# Reshaping an antibody Fv against Sphingomonas peptidase inhibitor I78

The target was peptidase inhibitor I78 from Sphingomonas, possibly a single domain of it. The antibody's site spanned strands, loops and a neighboring helix.

Target sequence: MMKLMAMGIGAALLGACATVGPAAPAGGTCSNDNLQQFVGQAATAEVGAQILSTSGAKTLQWVAAGMMVTMEFRADRVRVQLDEQNRIQRVTCG

Starting Fv: VH: EVQLVESGGGLVKPGGSLRLSCAASGFTFSDYDMHWVRQTPEKRLEWVATIKDDGSDTYFPDSVKGRFTISRDNAKNSLYLQMNSLRAEDTAVYYCARELDKGIEPGVHAMDVWGQGTTVTVSS VL: DIVMTQTPLSLSVTPGQPASISCKSSQRLVKPDDGIQLNWYLQKPGQSPQLLIYYAPILGSGVPDRFSGSGSGTDFTLKISRVEAEDVGVYYCMQALEYPYTFGGGTKVEIK

Computed backbone of the complex, before any changes:
């Protein structure tokens, strides 16, 4: 998918996940920047912590394959959609 | 490296007291709730105590309530378990354990880091 | 208190074969907004327990994906798709829905 390819290869590996532990977005507001780097990874507690740090979200929700979730938008939450093998399929603020 | 190291275990007579310590390193200790869990000689695991990240609340099972006290010193990255009126059934390996990051699925609880344990033997 | 019952008590597995461990709770472990409050821990010989699975399907840090957890309501299963020598140890489920947190009695997995 076009946005996964563009972001998963270059930007994600260079800055957000390895060397910069600091700057969550102010006020716990979730940012979609650099979240594509996590697509394809196994759903683990460590990856969840990295997603929280990278997104700046206050909370993370794991969404299993086939799980029904509310349509509400939460600016401080990141949702992590999993596939049938519990690998990360999509990471999106809301 | 995230690390928890327990100390203070030993042999003590019934009715005695003992204080366990847990030294934390490699993470921001004050951001995490903490637990004590014990493992009996029969290899059963029993939750013993929980303390909130800021020390505001503590929780215990009925088996130790009133005899054990949990505390923390966030400036020293240290967790403590004060055990009073010890009984033979308190004999166990005592582990300190770190609660999962609060942001990951709020309301989901797990112990994602455990120490190596310290042995307490209560015997006449 | 919520009673956690594990079966079998022990399991002897040929290397490379699958294994399955059951955990049953005396009451439902799901709240509408809190997810599934069931964890799995592995204690390898001579080591302290380590988090294997939390929130029923989510793997602990560094846990290989041959481990999986499933279930709902009161019935939960841990599966190992291909058992390796390093998987030997005692597996414990734990409910974290309400105090007191309670563990299952453990399932010992051995290689034969």

No affinity measurements back these results; structures and outcomes alike were computed. Numbering runs sequentially along each chain, and antibody residues are labeled heavy or light.

At the start, heavy Gly103 and Glu105 in CDR-H3 made backbone hydrogen bonds with target Leu60. In CDR-L2, light Ile58 rested against target Ala43, Thr44 and Trp62, while light Leu59 paired its backbone with target Ala43 and Ala45. This Fv was the first incumbent, the best design so far, on which a mutant was built and against which it was judged.

## Light Y54N, I58D and G60R

The mutant with light Y54N, I58D and G60R came out behind in the prediction. Light Tyr54 had touched target Ala45 and hydrogen-bonded to Trp62, whereas light Gly60 had only grazed the surface. No reliable pose emerged, but trading light Tyr54 and Ile58 for smaller polar residues plausibly removed useful packing.

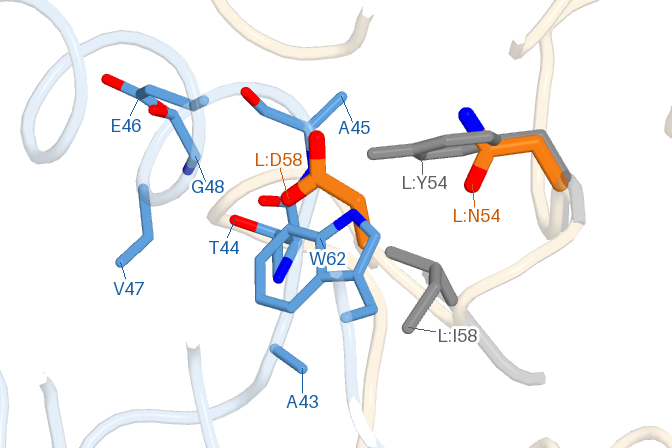
Light I58D and Y54N are overlaid on the earlier pose near target Ala43, Ala45 and Trp62, with old side chains gray, new ones orange and target residues blue. These views use one predicted model apiece and draw its polar contacts as dashes; some don't hold up in repeat predictions, and the text doesn't count them.

## Heavy D101L and light L59F

Heavy D101L with light L59F finished about level in the prediction, so the incumbent stayed. Heavy Asp101 had made no lasting contact. Light Leu59 had hydrogen-bonded through its backbone, which phenylalanine could also do, although the new pose was too uncertain to confirm this.

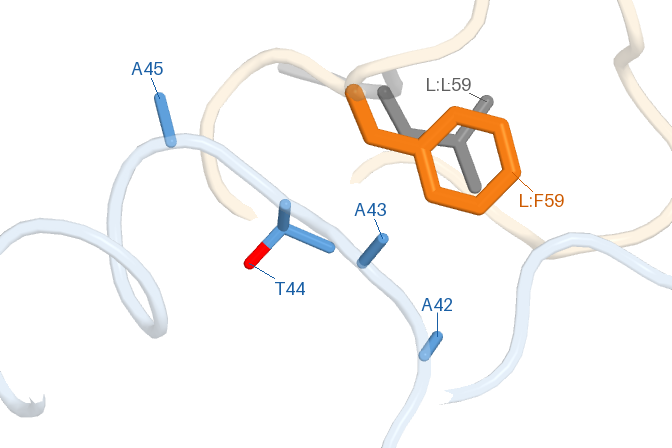
Light L59F is overlaid on the earlier pose beside target Ala42 through Ala45.

## Heavy P106H and light I58D

Pairing heavy P106H with light I58D put the mutant behind in the prediction. Heavy Pro106 had leaned on target Thr59, and the new contacts could not be placed reliably. Putting a carboxylate where isoleucine had covered target Trp62 was a likely cost, though light I58D was never tested alone.

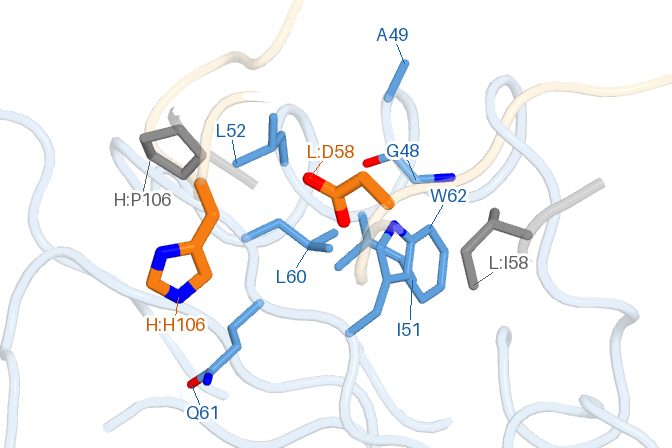
Light I58D and heavy P106H are overlaid on the earlier pose near target Leu52, Leu60 and Trp62.

## Heavy P106L, light V30Y and P32Y

With heavy P106L plus light V30Y and P32Y, the mutant came out far ahead in the prediction and became the incumbent. Neither CDR-L1 position had engaged the target steadily before. Now light Tyr30 lay against target Met67 and hydrogen-bonded to the Met68 backbone, while light Tyr32 covered target Met68, Val69 and Thr70 and bonded to the Val69 backbone. Tyrosine suits such a loop, offering a ring to greasy side chains and a hydroxyl to exposed backbone.

The pose shifted, adding hydrogen bonds from light Asp33 to target Gln61 and from light Tyr55 to the target Trp62 backbone. Light Asp65 lost its salt bridge to target Arg87, and heavy Leu106 held no steady contact. The tyrosines were the likeliest contributors, but no swap was isolated.

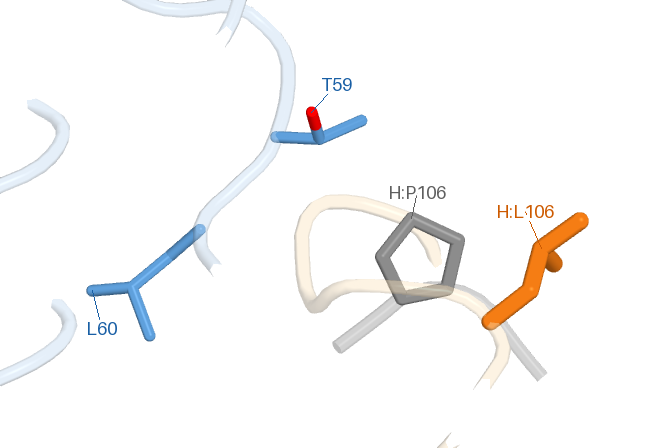
Heavy P106L is shown with target Thr59 and Leu60.

## Heavy G103K and light G35R

Heavy G103K and light G35R fell far behind in the prediction. In the incumbent, heavy Gly103 only brushed target Lys58 and Thr59, and light Gly35 skimmed target Met67. Long cationic side chains may have crowded the site or distorted the loops, but there was no dependable pose to check.

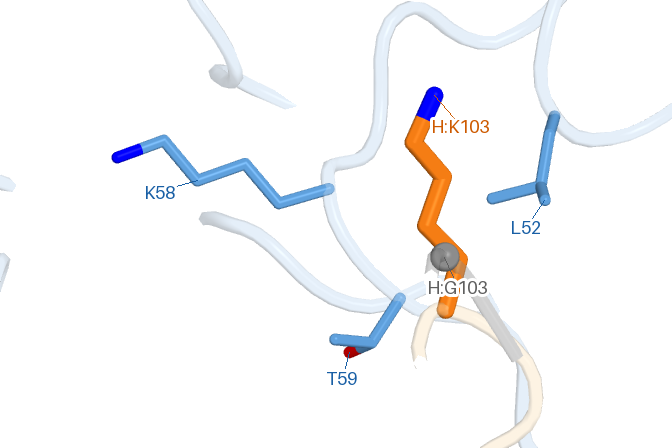
Heavy G103K appears near target Leu52, Lys58 and Thr59.

## Heavy G103V and I104L

The prediction placed heavy G103V with I104L behind the incumbent. Heavy Val103 stayed peripheral, and position 104 went from grazing target Leu60 to packing against Leu52. Meanwhile light Asp33 lost backbone hydrogen bonds to target Gln61 and Met68, which may have outweighed the new packing.

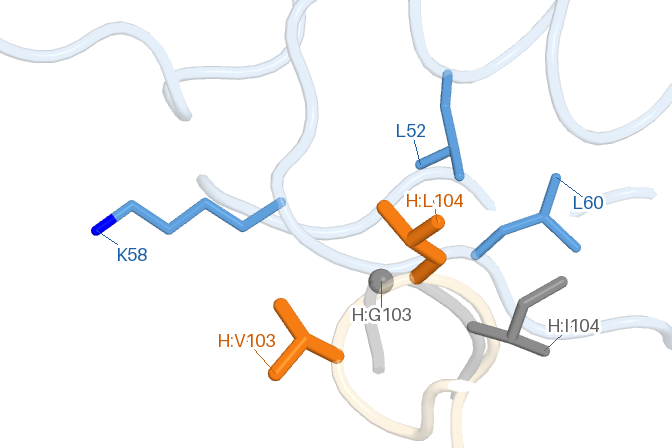
Heavy I104L and G103V are drawn with target Leu52, Lys58 and Leu60.

## Heavy G103Y and light Y32S

Combining heavy G103Y with light Y32S left the mutant far behind in the prediction. In a shifted pose, heavy Tyr103 reached target Gly48 and Leu52 and bonded to the Ala45 backbone. However, light Ser32 kept none of tyrosine's contacts, and light Asp33 lost its backbone pairing with target Met68. The helix contacts apparently could not replace that grip on the loop.

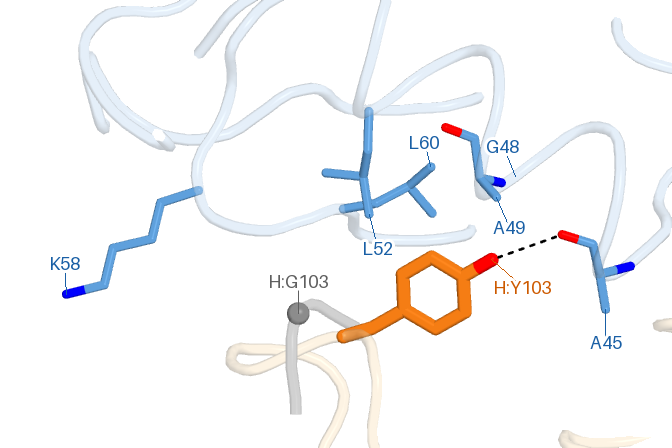
Heavy G103Y is shown among target Ala45, Gly48 and Leu52.

## Heavy G103R and light Y32I

Heavy G103R with light Y32I came out behind in the prediction. Heavy Arg103 gained packing against target Leu52 and a backbone bond with Leu60. Light Ile32 still touched target Met68 and Val69 but gave up Thr70 and the hydrogen bond, suggesting that hydrophobic bulk did only part of tyrosine's job.

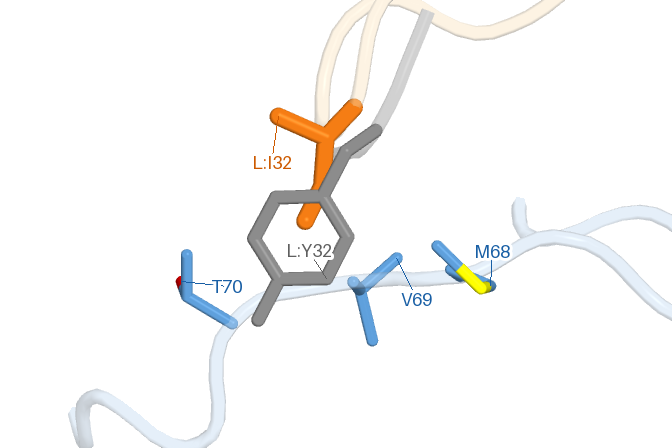
Light Y32I appears beside target Met68, Val69 and Thr70.

## Light P57H, G60Y and S61A

Light P57H, G60Y and S61A together landed behind in the prediction. Light His57 kept proline's contact with target Asn86 and added a hydrogen bond, while the other swapped positions remained marginal. Elsewhere, gains included a salt bridge from heavy Glu105 to target Arg74. But light Tyr32 let go of target Met68 and Val69, perhaps the more important change.

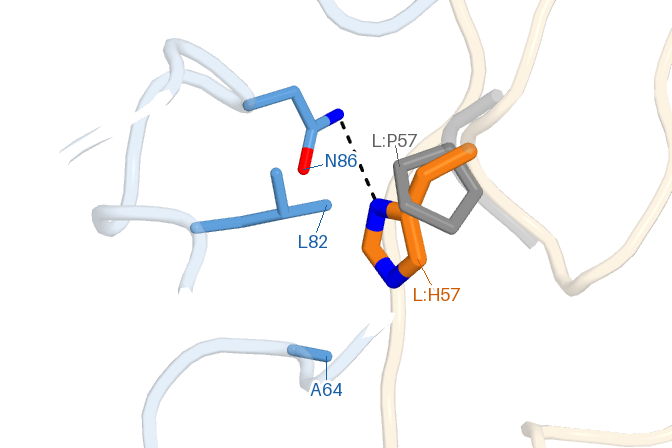
Light P57H is drawn with target Ala64, Leu82 and Asn86.

## Light D33R and I58L

The mutant carrying light D33R and I58L dropped far behind in the prediction. Light Asp33 had hydrogen-bonded to target Gln61, Met68 and Thr70 and formed a salt bridge with Arg79. Arginine would bring like charges together there, and leucine might fit differently against target Trp62. Both remained inferences, since no trustworthy pose emerged.

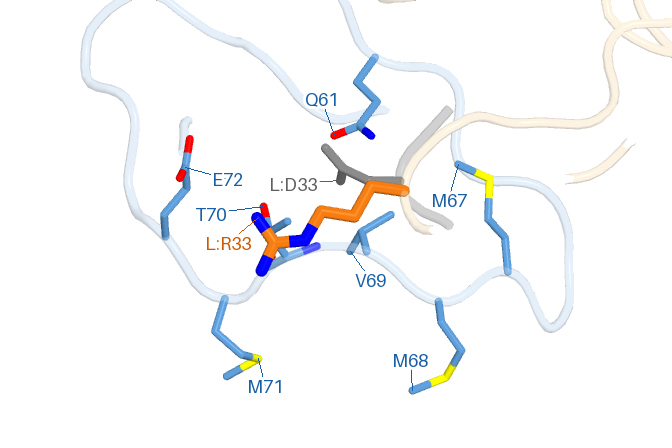
Light D33R is overlaid on the earlier pose near target Gln61, Met68 and Thr70.

## Heavy G103Y and light G35W

Heavy G103Y plus light G35W ended far behind in the prediction. Both glycines had made only glancing contact, and the mutant could not be positioned with confidence. Aromatics fared like the earlier cationic pair, suggesting that at least one position needed glycine's small size or backbone freedom.

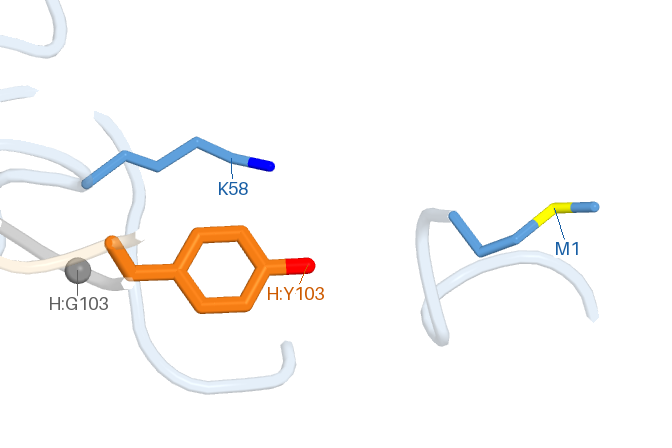
Heavy G103Y is shown with target Met1 and Lys58.

## Heavy L100P and light G60A

Heavy L100P and light G60A moved ahead in the prediction, and both were carried forward. Heavy position 100 had no stable target contact before or after, and light Ala60, like the glycine, only grazed target Ala45. The contacts did not explain the gain, although both swaps could have restricted loop motion.

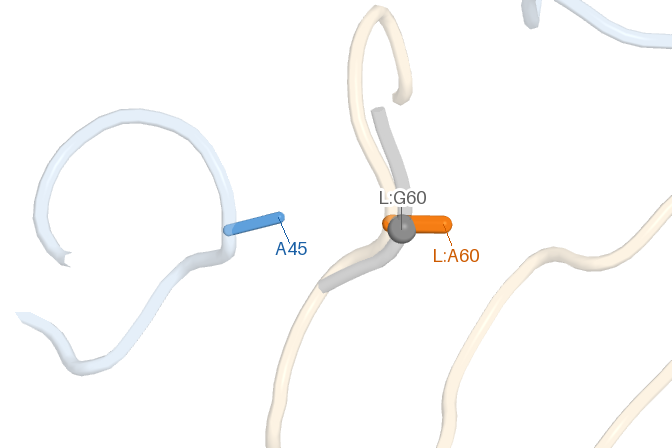
Light G60A appears beside target Ala45, with the old binder overlaid on the new pose.

## Heavy M111L and light D34E

Adding heavy M111L and light D34E brought the mutant out ahead in the prediction, making it the incumbent. Heavy position 111 still lacked steady contact, and light Glu34 skimmed target Met67 as aspartate had. The contacts offered no clear reason for this result.

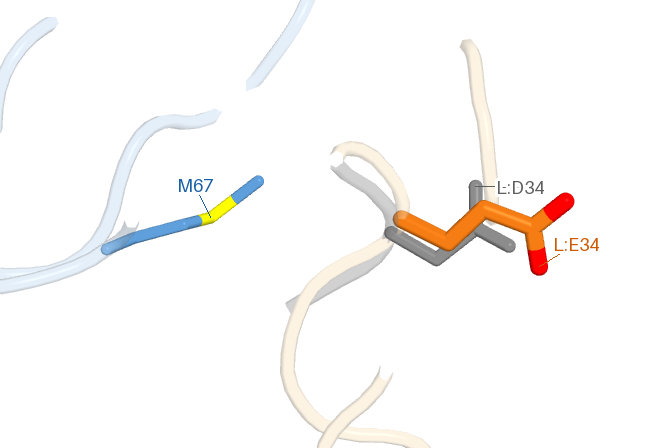
Light D34E is drawn next to target Met67.

## Light Y30F, Y55R and I58V

The prediction put light Y30F, Y55R and I58V far behind. Light Phe30 kept its packing against target Met67 but, lacking a hydroxyl, lost the bond to Met68. Light Arg55 did the reverse, keeping the bond to the target Trp62 backbone but losing the packing. Light Val58 retained isoleucine's partners as the pose shifted. Either lost tyrosine interaction could have mattered.

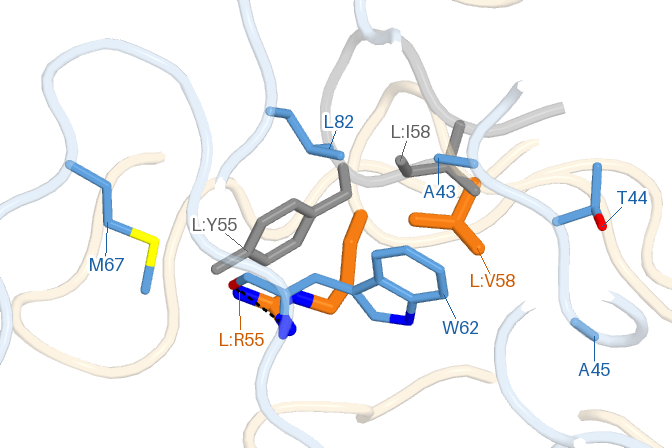
Light I58V and Y55R are shown with target Ala43, Thr44 and Trp62.

## Light Y30A, D33Y and Y54K

Light Y30A, D33Y and Y54K came out behind in the prediction. Light Ala30 lost hold of the target loop, and light Lys54 scarcely reached target Ala45. Light Tyr33 lay across target Met68 through Thr70 without aspartate's hydrogen bonds or salt bridge. The pose moved, and light Tyr32 lost target Val69 and Thr70, so the added ring apparently did not repay the losses.

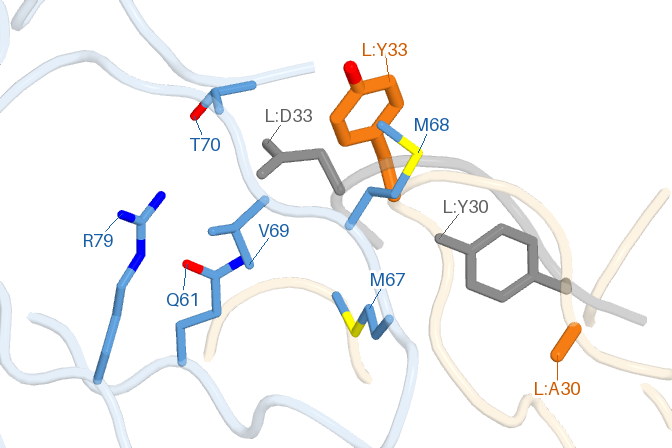
Light D33Y and Y30A appear with target Gln61, Met67 through Thr70, and Arg79.

## The best design and what the target wants

The best design carried heavy L100P, P106L and M111L with light V30Y, P32Y, D34E and G60A. It came out far ahead of the start in the prediction, with a moderately confident modelled interface.

Final Fv: VH: EVQLVESGGGLVKPGGSLRLSCAASGFTFSDYDMHWVRQTPEKRLEWVATIKDDGSDTYFPDSVKGRFTISRDNAKNSLYLQMNSLRAEDTAVYYCAREPDKGIELGVHALDVWGQGTTVTVSS VL: DIVMTQTPLSLSVTPGQPASISCKSSQRLYKYDEGIQLNWYLQKPGQSPQLLIYYAPILASGVPDRFSGSGSGTDFTLKISRVEAEDVGVYYCMQALEYPYTFGGGTKVEIK

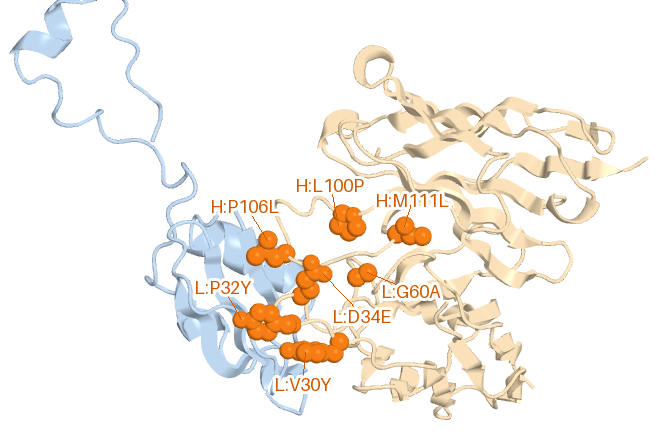
The whole final complex shows the target in pale blue, the binder in pale orange and side chains differing from the start as orange spheres.

The predictions favored a CDR-L1 that gripped target Met67 through Thr70, with tyrosines at light 30 and 32 and aspartate at light 33 facing target Gln61 and Arg79. Around target Trp62 and Ala43 through Ala45, they favored aromatic and aliphatic packing from light Tyr54, Tyr55 and Ile58, plus backbone pairing from light Leu59. Heavy Ile104 and Leu106 completed the final interface through backbone bonds with target Leu60.

The predictions went against mutants that enlarged heavy Gly103 or light Gly35, put charge at light 54, 55 or 58, or replaced light Tyr30, Tyr32 or Asp33, although these swaps always came in combinations. New contacts elsewhere did not appear to compensate for a looser hold on the target's methionine loop.